Student: The target is interferon-induced protein with tetratricopeptide repeats 1B-like, from Elasmobranchii.

Target sequence: MSNTQDLLKVELNQLQCHFTWAPQRENIDLVDIKQRLQDSIDLGVDYQARSYNQLAFVNCLQGNCEEAIQNLSTAERILRENHADEFDKRIIITYGNYAWVYYHMGQLTEVQSYLDRLQRICQQFPDASRYTAMIPEVYGEKGWSLLSSAAQYYEEAKECFKKALEEDPDIIEWNVGYATVLSRL

Starting minibinder: MVEVEIDDGFSPEVKEVLEHIADLLIKKLGFDPSSVVIVFYRVGDDLVIKVYVSKDGKPRERFIFIPRQ

Computed backbone of the complex, before any changes:
Amino acid sequence: MSNTQDLLKVELNQLQCHFTWAPQRENIDLVDIKQRLQDSIDLGVDYQARSYNQLAFVNCLQGNCEEAIQNLSTAERILRENHADEFDKRIIITYGNYAWVYYHMGQLTEVQSYLDRLQRICQQFPDASRYTAMIPEVYGEKGWSLLSSAAQYYEEAKECFKKALEEDPDIIEWNVGYATVLSRL
Amino acid sequence: MVEVEIDDGFSPEVKEVLEHIADLLIKKLGFDPSSVVIVFYRVGDDLVIKVYVSKDGKPRERFIFIPRQ
């Protein structure tokens, strides 16, 4: 038994990422979600990093952790290339997903590495905890994750988009998420 | 004068947000509002946003935005 694994799990449960936002697995049709994510990626829409992050989560739930790491690597590359000036704000979710996937793979050195990266980023925000910051970018991504999961999460997705828009009311992608969830309710 | 076409199936609350999105798109793109048409509609549960910008007197589709994916 490893106290290190137990301590890392406590820290992992504090993260903001797809693994901690969980819709319960029994409420998720993984085959359907995976197909929709692949279709979105094939269309080449502007939010591909989001699709790769969620695809990594789905692959990890299916036991395909190596493929999940490849998905996260692609998301990271997209964010670094297209959003370099906001990279730290936008990579928080991806690093959280990396830590969780490596934990499922038993690679605890990698888990600690991504927790350290998260800690460095979160120190930039005055009200952040050690490994998470509830900034508008995190609320926006949580909103999209809940919206993509199932109808029972639409009210929570709406509240996430509202919180993101409180700070930055003119961000197009969050207004689009808000309009989408309102139109489904 | 930008033309915004919103499908009748959206509620007034949603239409208000869609009109805000249209204004944001015009400002971000920096195009002459008189040369832009923005269309909002649904395909199933998916919101679709199409932006047409006139070039040489003819509208050209410049953006498709499907937020579900």

All structures and outcomes here are computed, not measured. What do the binder swaps F10→H and L25→M do?

Tutor: They give a predicted loss. F10 rests against the target's S183, whereas H10 only grazes it, and the binder's V14 loses that contact too. M25 still meets the target's I172. Looser packing around S183 may contribute, but neither swap is tested alone.

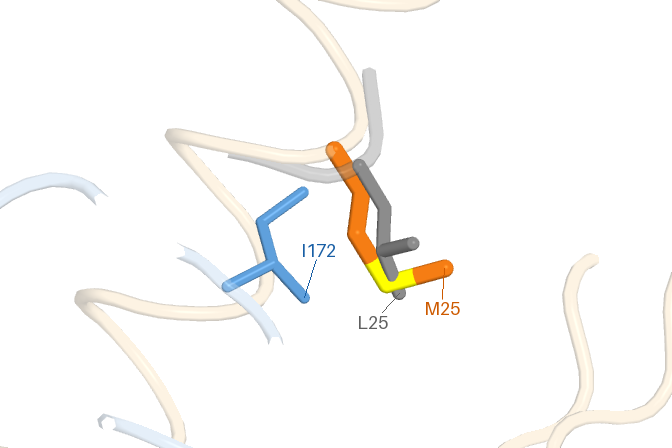
L25→M beside the target's I172, with the old side chain gray, the new one orange and target residues blue. The close-ups each come from a single predicted structure, whose polar contacts are dashed; some don't hold up in repeat predictions, and the text doesn't count them.

Student: What about R42→T with R68→E?

Tutor: Predicted affinity is about the same, so the starting design remains the current lead. T42 gives up a hydrogen bond to the target's S183 backbone. E68 removes a positive charge near the target's R36 and R184, but also loses the packing against them. Reduced repulsion may offset the lost contacts.

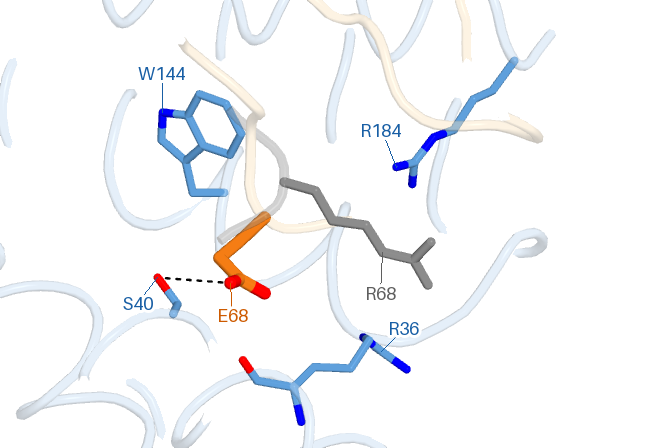
R68→E with the target's R36, S40, W144 and R184.

Student: How does a variant with E13→R, L18→A and L25→F fare?

Tutor: Its predicted affinity is lower. Position 13 trades packing against the target's L182 for a hydrogen bond to Y178. The small A18 loses leucine's faint contact with the target's A179, while F25 stays against I172. The new bond may not repay the lost packing.

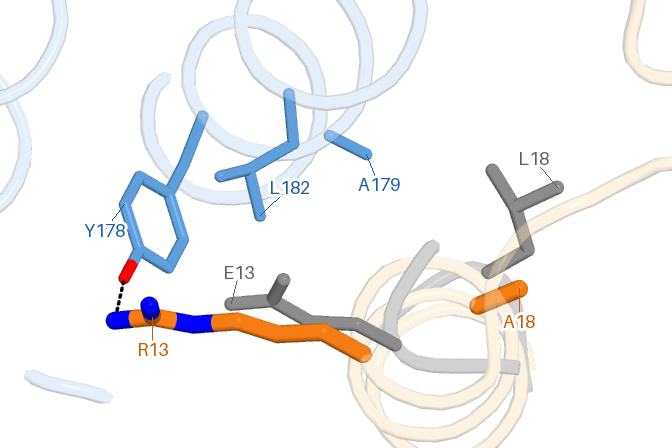
E13→R and L18→A near the target's Y178, A179 and L182.

Student: And L25→E, L47→S and I49→M?

Tutor: That is a predicted loss. E25 puts a charge against the target's nonpolar I172, S47 gives up light contacts with V176, A179 and T180, and M49 leaves V176. The binder's D45 and D46 also let go of the target's R184, so hydrophobic and polar losses could both matter.

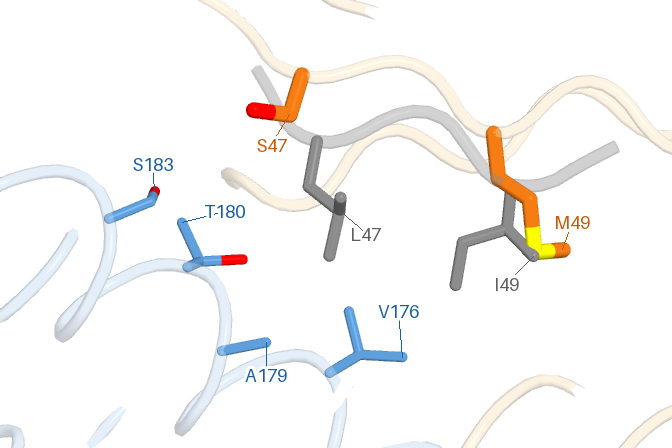
L47→S and I49→M with the target's V176, A179, T180 and S183.

Student: What happens with V14→L, F65→E and Q69→D?

Tutor: Predicted affinity is essentially unchanged, and the swaps are not kept. L14 adds the target's A179 to its contacts, but E65 leaves Y47 and V176, and D69 loses a backbone hydrogen bond to S40. The binder's F10 comes off the target's S183, while its R68 escapes nearby positive charges. These effects may cancel.

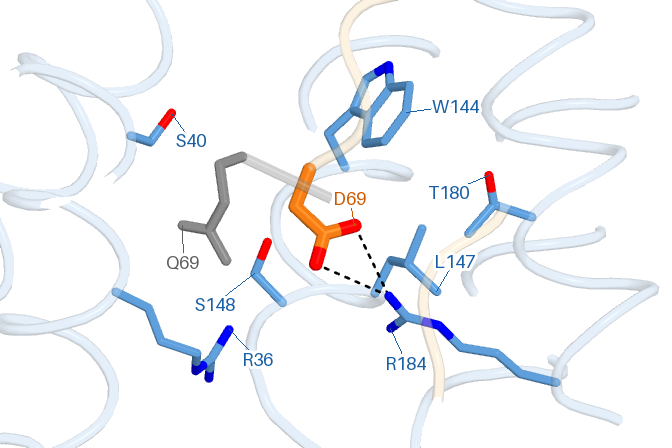
Q69→D among the target's R36, S40, W144 and R184.

Student: What do V14→M and I21→V do?

Tutor: They bring a large predicted loss. M14 reaches the target's A179, L182 and S183, and F10 loses its contact, just as with L14. The shorter V21 still meets the target's N175 and V176, and the binder's D45 loses its packing with R184. These contacts don't explain so large a drop.

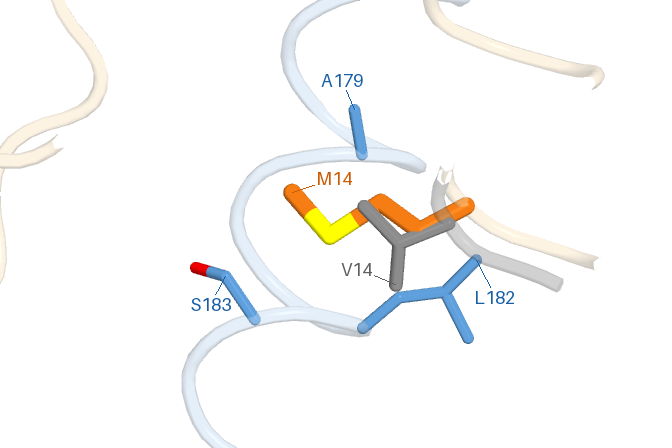
V14→M beside the target's A179, L182 and S183.

Student: How about H20→K with P67→V?

Tutor: Predicted affinity is higher, and this variant becomes the current lead. Like histidine, K20 hydrogen-bonds to the target's P169 backbone, but it turns the hydrogen bond with D170 into a salt bridge and lies against N175. A long, positive side chain plausibly suits that acidic loop.

V67 keeps the target's W144 and exchanges V176 for T180. The binder's tail gains backbone hydrogen bonds to the target's R36 and R184, although the binder's D46 loses its salt bridge to R184. Either swap could be responsible.

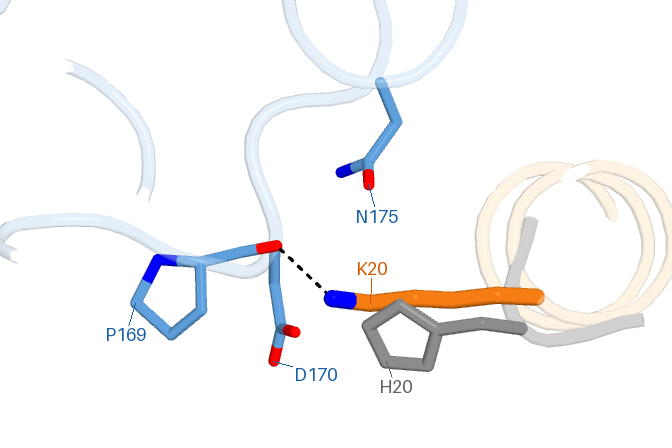
H20→K with the target's P169, D170 and N175.

Student: On that lead, what do V14→M and D45→Q give?

Tutor: Much lower predicted affinity. M14 again adds the target's A179 while the binder's F10 loses S183. Q45 keeps the backbone hydrogen bond to the target's R184 but stops packing against it. Both M14 variants lose that packing and fare badly, which makes methionine suspect without isolating it.

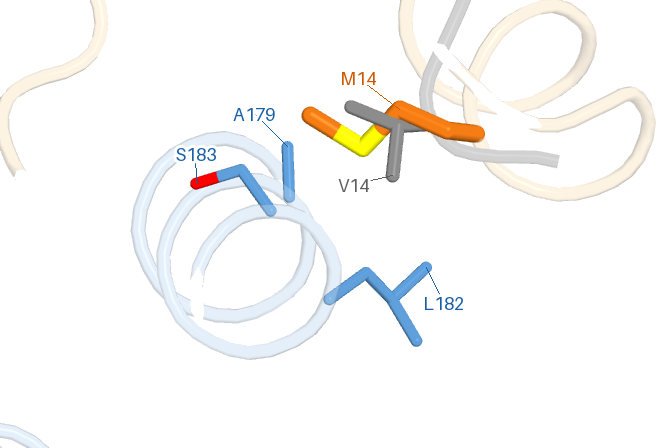
V14→M and the target's A179, L182 and S183.

Student: What about F10→N, F65→N and Q69→M?

Tutor: The result is a predicted loss. N10 hardly reaches the target's S183, and position 65 has little contact to lose in this lead. M69 lies against the target's R184, but gives up glutamine's contact with W144 and the backbone hydrogen bond to R184. Positions 10 and 69 seem the likelier causes.

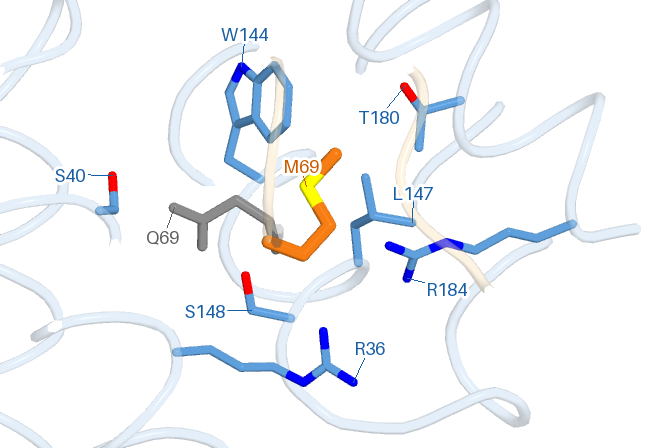
Q69→M among the target's R36, W144, L147 and R184.

Student: And L18→F, L24→I and L25→D?

Tutor: Predicted affinity falls sharply. F18 sits more firmly on the target's A179, and I24 keeps D170 and I172. D25 places a carboxylate against the target's I172, probably a poor match. The binder also loses K20's salt bridge, K28's contact with I172 and R42's hydrogen bond.

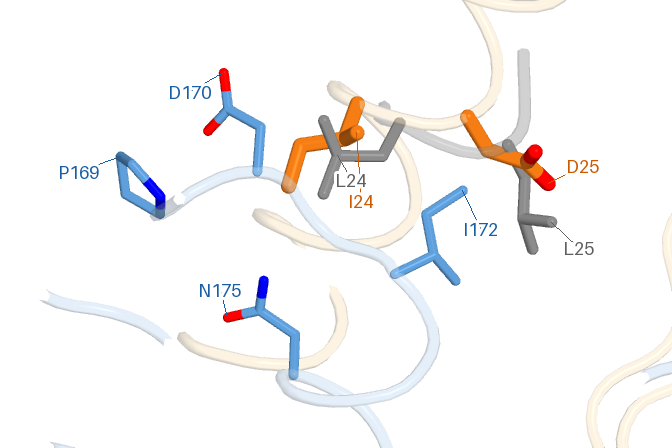
L24→I and L25→D near the target's P169, D170, I172 and N175.

Student: How do D46→Y and L47→F compare with the current lead?

Tutor: They are a predicted loss. Y46 brushes the target's D39 instead of R184, and F47 loses leucine's light contacts with V176 and T180. The binder's F10 contact, K20 salt bridge and R42 hydrogen bond also go, suggesting that bulky rings on this strand shift how it sits.

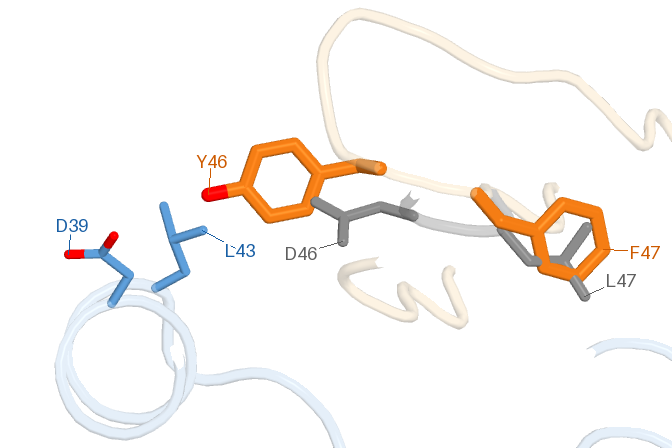
D46→Y and L47→F by the target's D39 and L43, with the old binder laid onto the new pose.

Student: What comes of L18→Y with V67→I?

Tutor: A large predicted loss. Y18 presses against the target's A179, while I67 meets V176 in place of W144 and T180. The binder's R42 and D45 release the target's S183 and R184. Extra bulk at either position may unseat that end, despite new contacts with the target's N175.

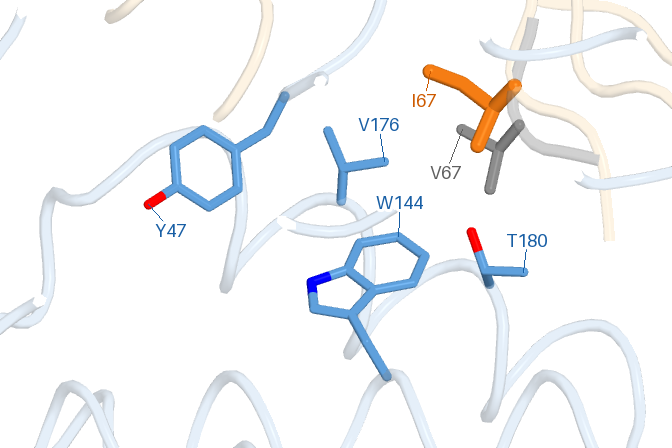
V67→I with the target's Y47, W144, V176 and T180.

Student: What about D46→N, I64→K and Q69→P?

Tutor: This variant is a predicted gain and becomes the current lead. P69 keeps the target's W144, adds packing with L147, S148 and R184, and makes its backbone hydrogen bond to R36 instead of R184. Proline's compact, rigid ring may fit this patch well. N46 turns a faint contact with the target's R184 into a hydrogen bond, while position 64 stays off the target. No single swap can take the credit.

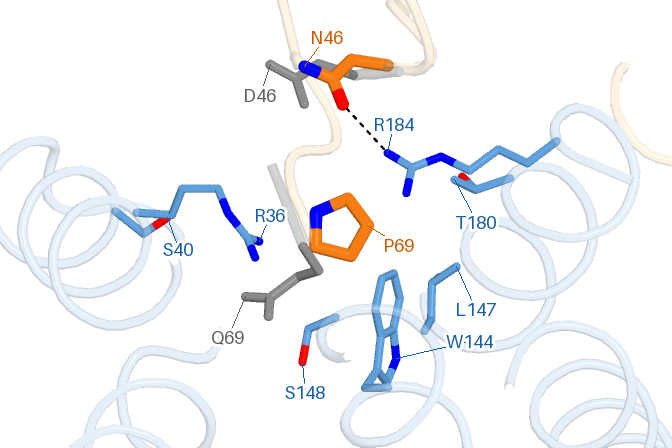
Q69→P and D46→N among the target's R36, W144, L147, S148 and R184.

Student: From there, what do L47→F and P69→N do?

Tutor: Predicted affinity is far lower. Of proline's target partners, N69 keeps only R184, and F47 merely skims V176 and T180. The binder's N46 also loses its hydrogen bond. Giving up the proline contacts is a plausible cost.

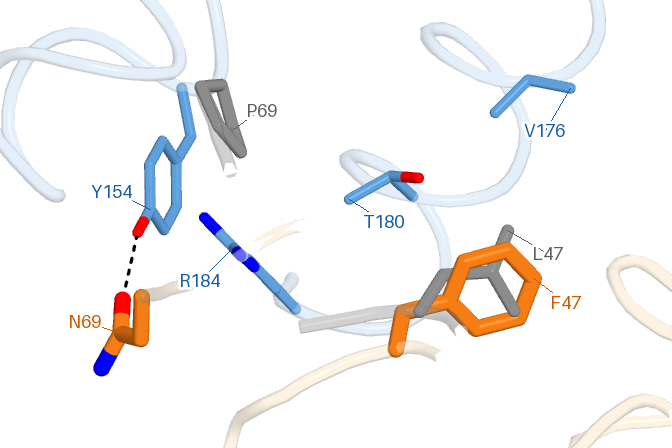
P69→N and L47→F with the target's Y154, V176, T180 and R184, with the old binder laid onto the new pose.

Student: And V37→I, R68→K and P69→N?

Tutor: They give a predicted loss. Position 37 stays off the target, and 68 remains marginal. N69 meets the target's R36 and hydrogen-bonds to R184, but leaves W144, L147 and S148, and N46 again loses its bond. The drop is smaller than in the previous variant, hinting that F47 adds harm there, though the other swaps differ too.

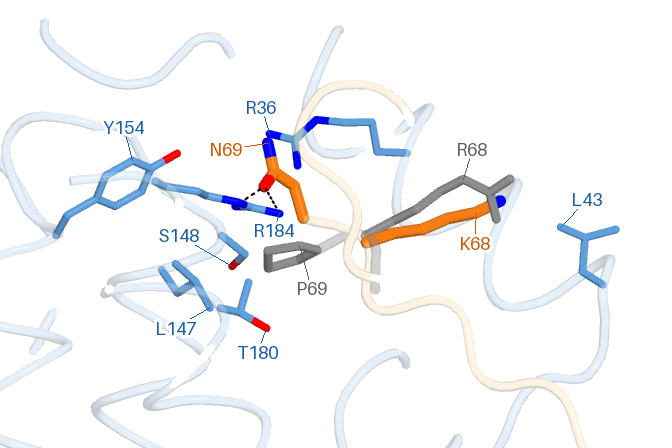
P69→N and R68→K near the target's R36, L43, L147, S148 and R184.

Student: How does L18→A with L25→V fare?

Tutor: It shows a large predicted loss. A18 no longer reaches the target's A179, and V25 scarcely reaches I172. The binder's K20 salt bridge and N46 hydrogen bond disappear despite new packing elsewhere. Shortening both leucines may leave the helix poorly seated.

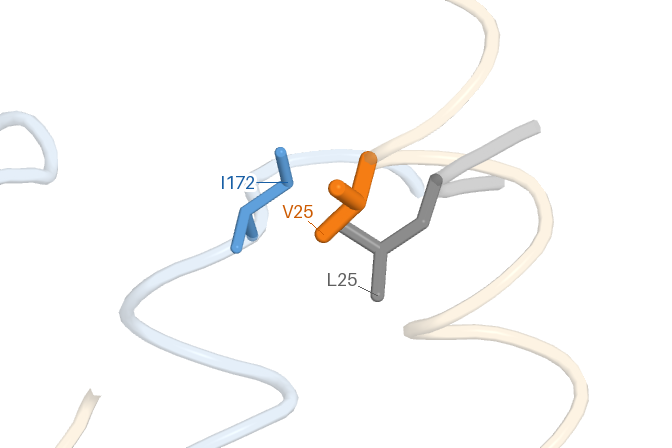
L25→V beside the target's I172.

Student: Which design is best overall, and what does this target want from a binder?

Tutor: The best carries H20→K, D46→N, I64→K, P67→V and Q69→P, with higher predicted affinity than the start and a confidently modelled interface.

Its sequence: MVEVEIDDGFSPEVKEVLEKIADLLIKKLGFDPSSVVIVFYRVGDNLVIKVYVSKDGKPRERFKFIVRP

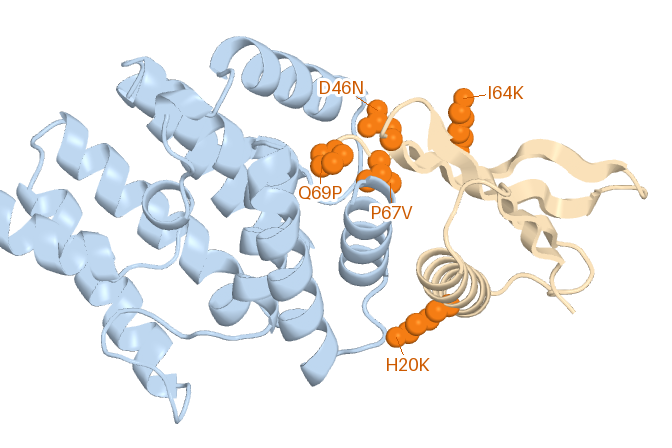
The whole final complex, with the target pale blue, the binder pale orange and side chains that differ from the start as orange spheres.

Tutor: The predictions favor a hydrophobic helix face, with the binder's V14, V17, I21, L24 and L25 covering the target from I172 to S183, flanked by F10, E13 and K28. They favor lysine at 20, facing the target's acidic D170. Across the site, the binder's R42, D45 and N46 supply hydrogen bonds to the target's S183 and R184. Compact nonpolar residues, V67 and P69, suit the patch around the target's W144.

The predictions disfavor variants with polar residues at binder position 10, methionine at 14, phenylalanine or serine at 47, or asparagine replacing P69. Every variant that replaces L18 or L25 also has lower predicted affinity, whether the new side chain is smaller or larger. Because the swaps always come in groups, each of these preferences is an inference.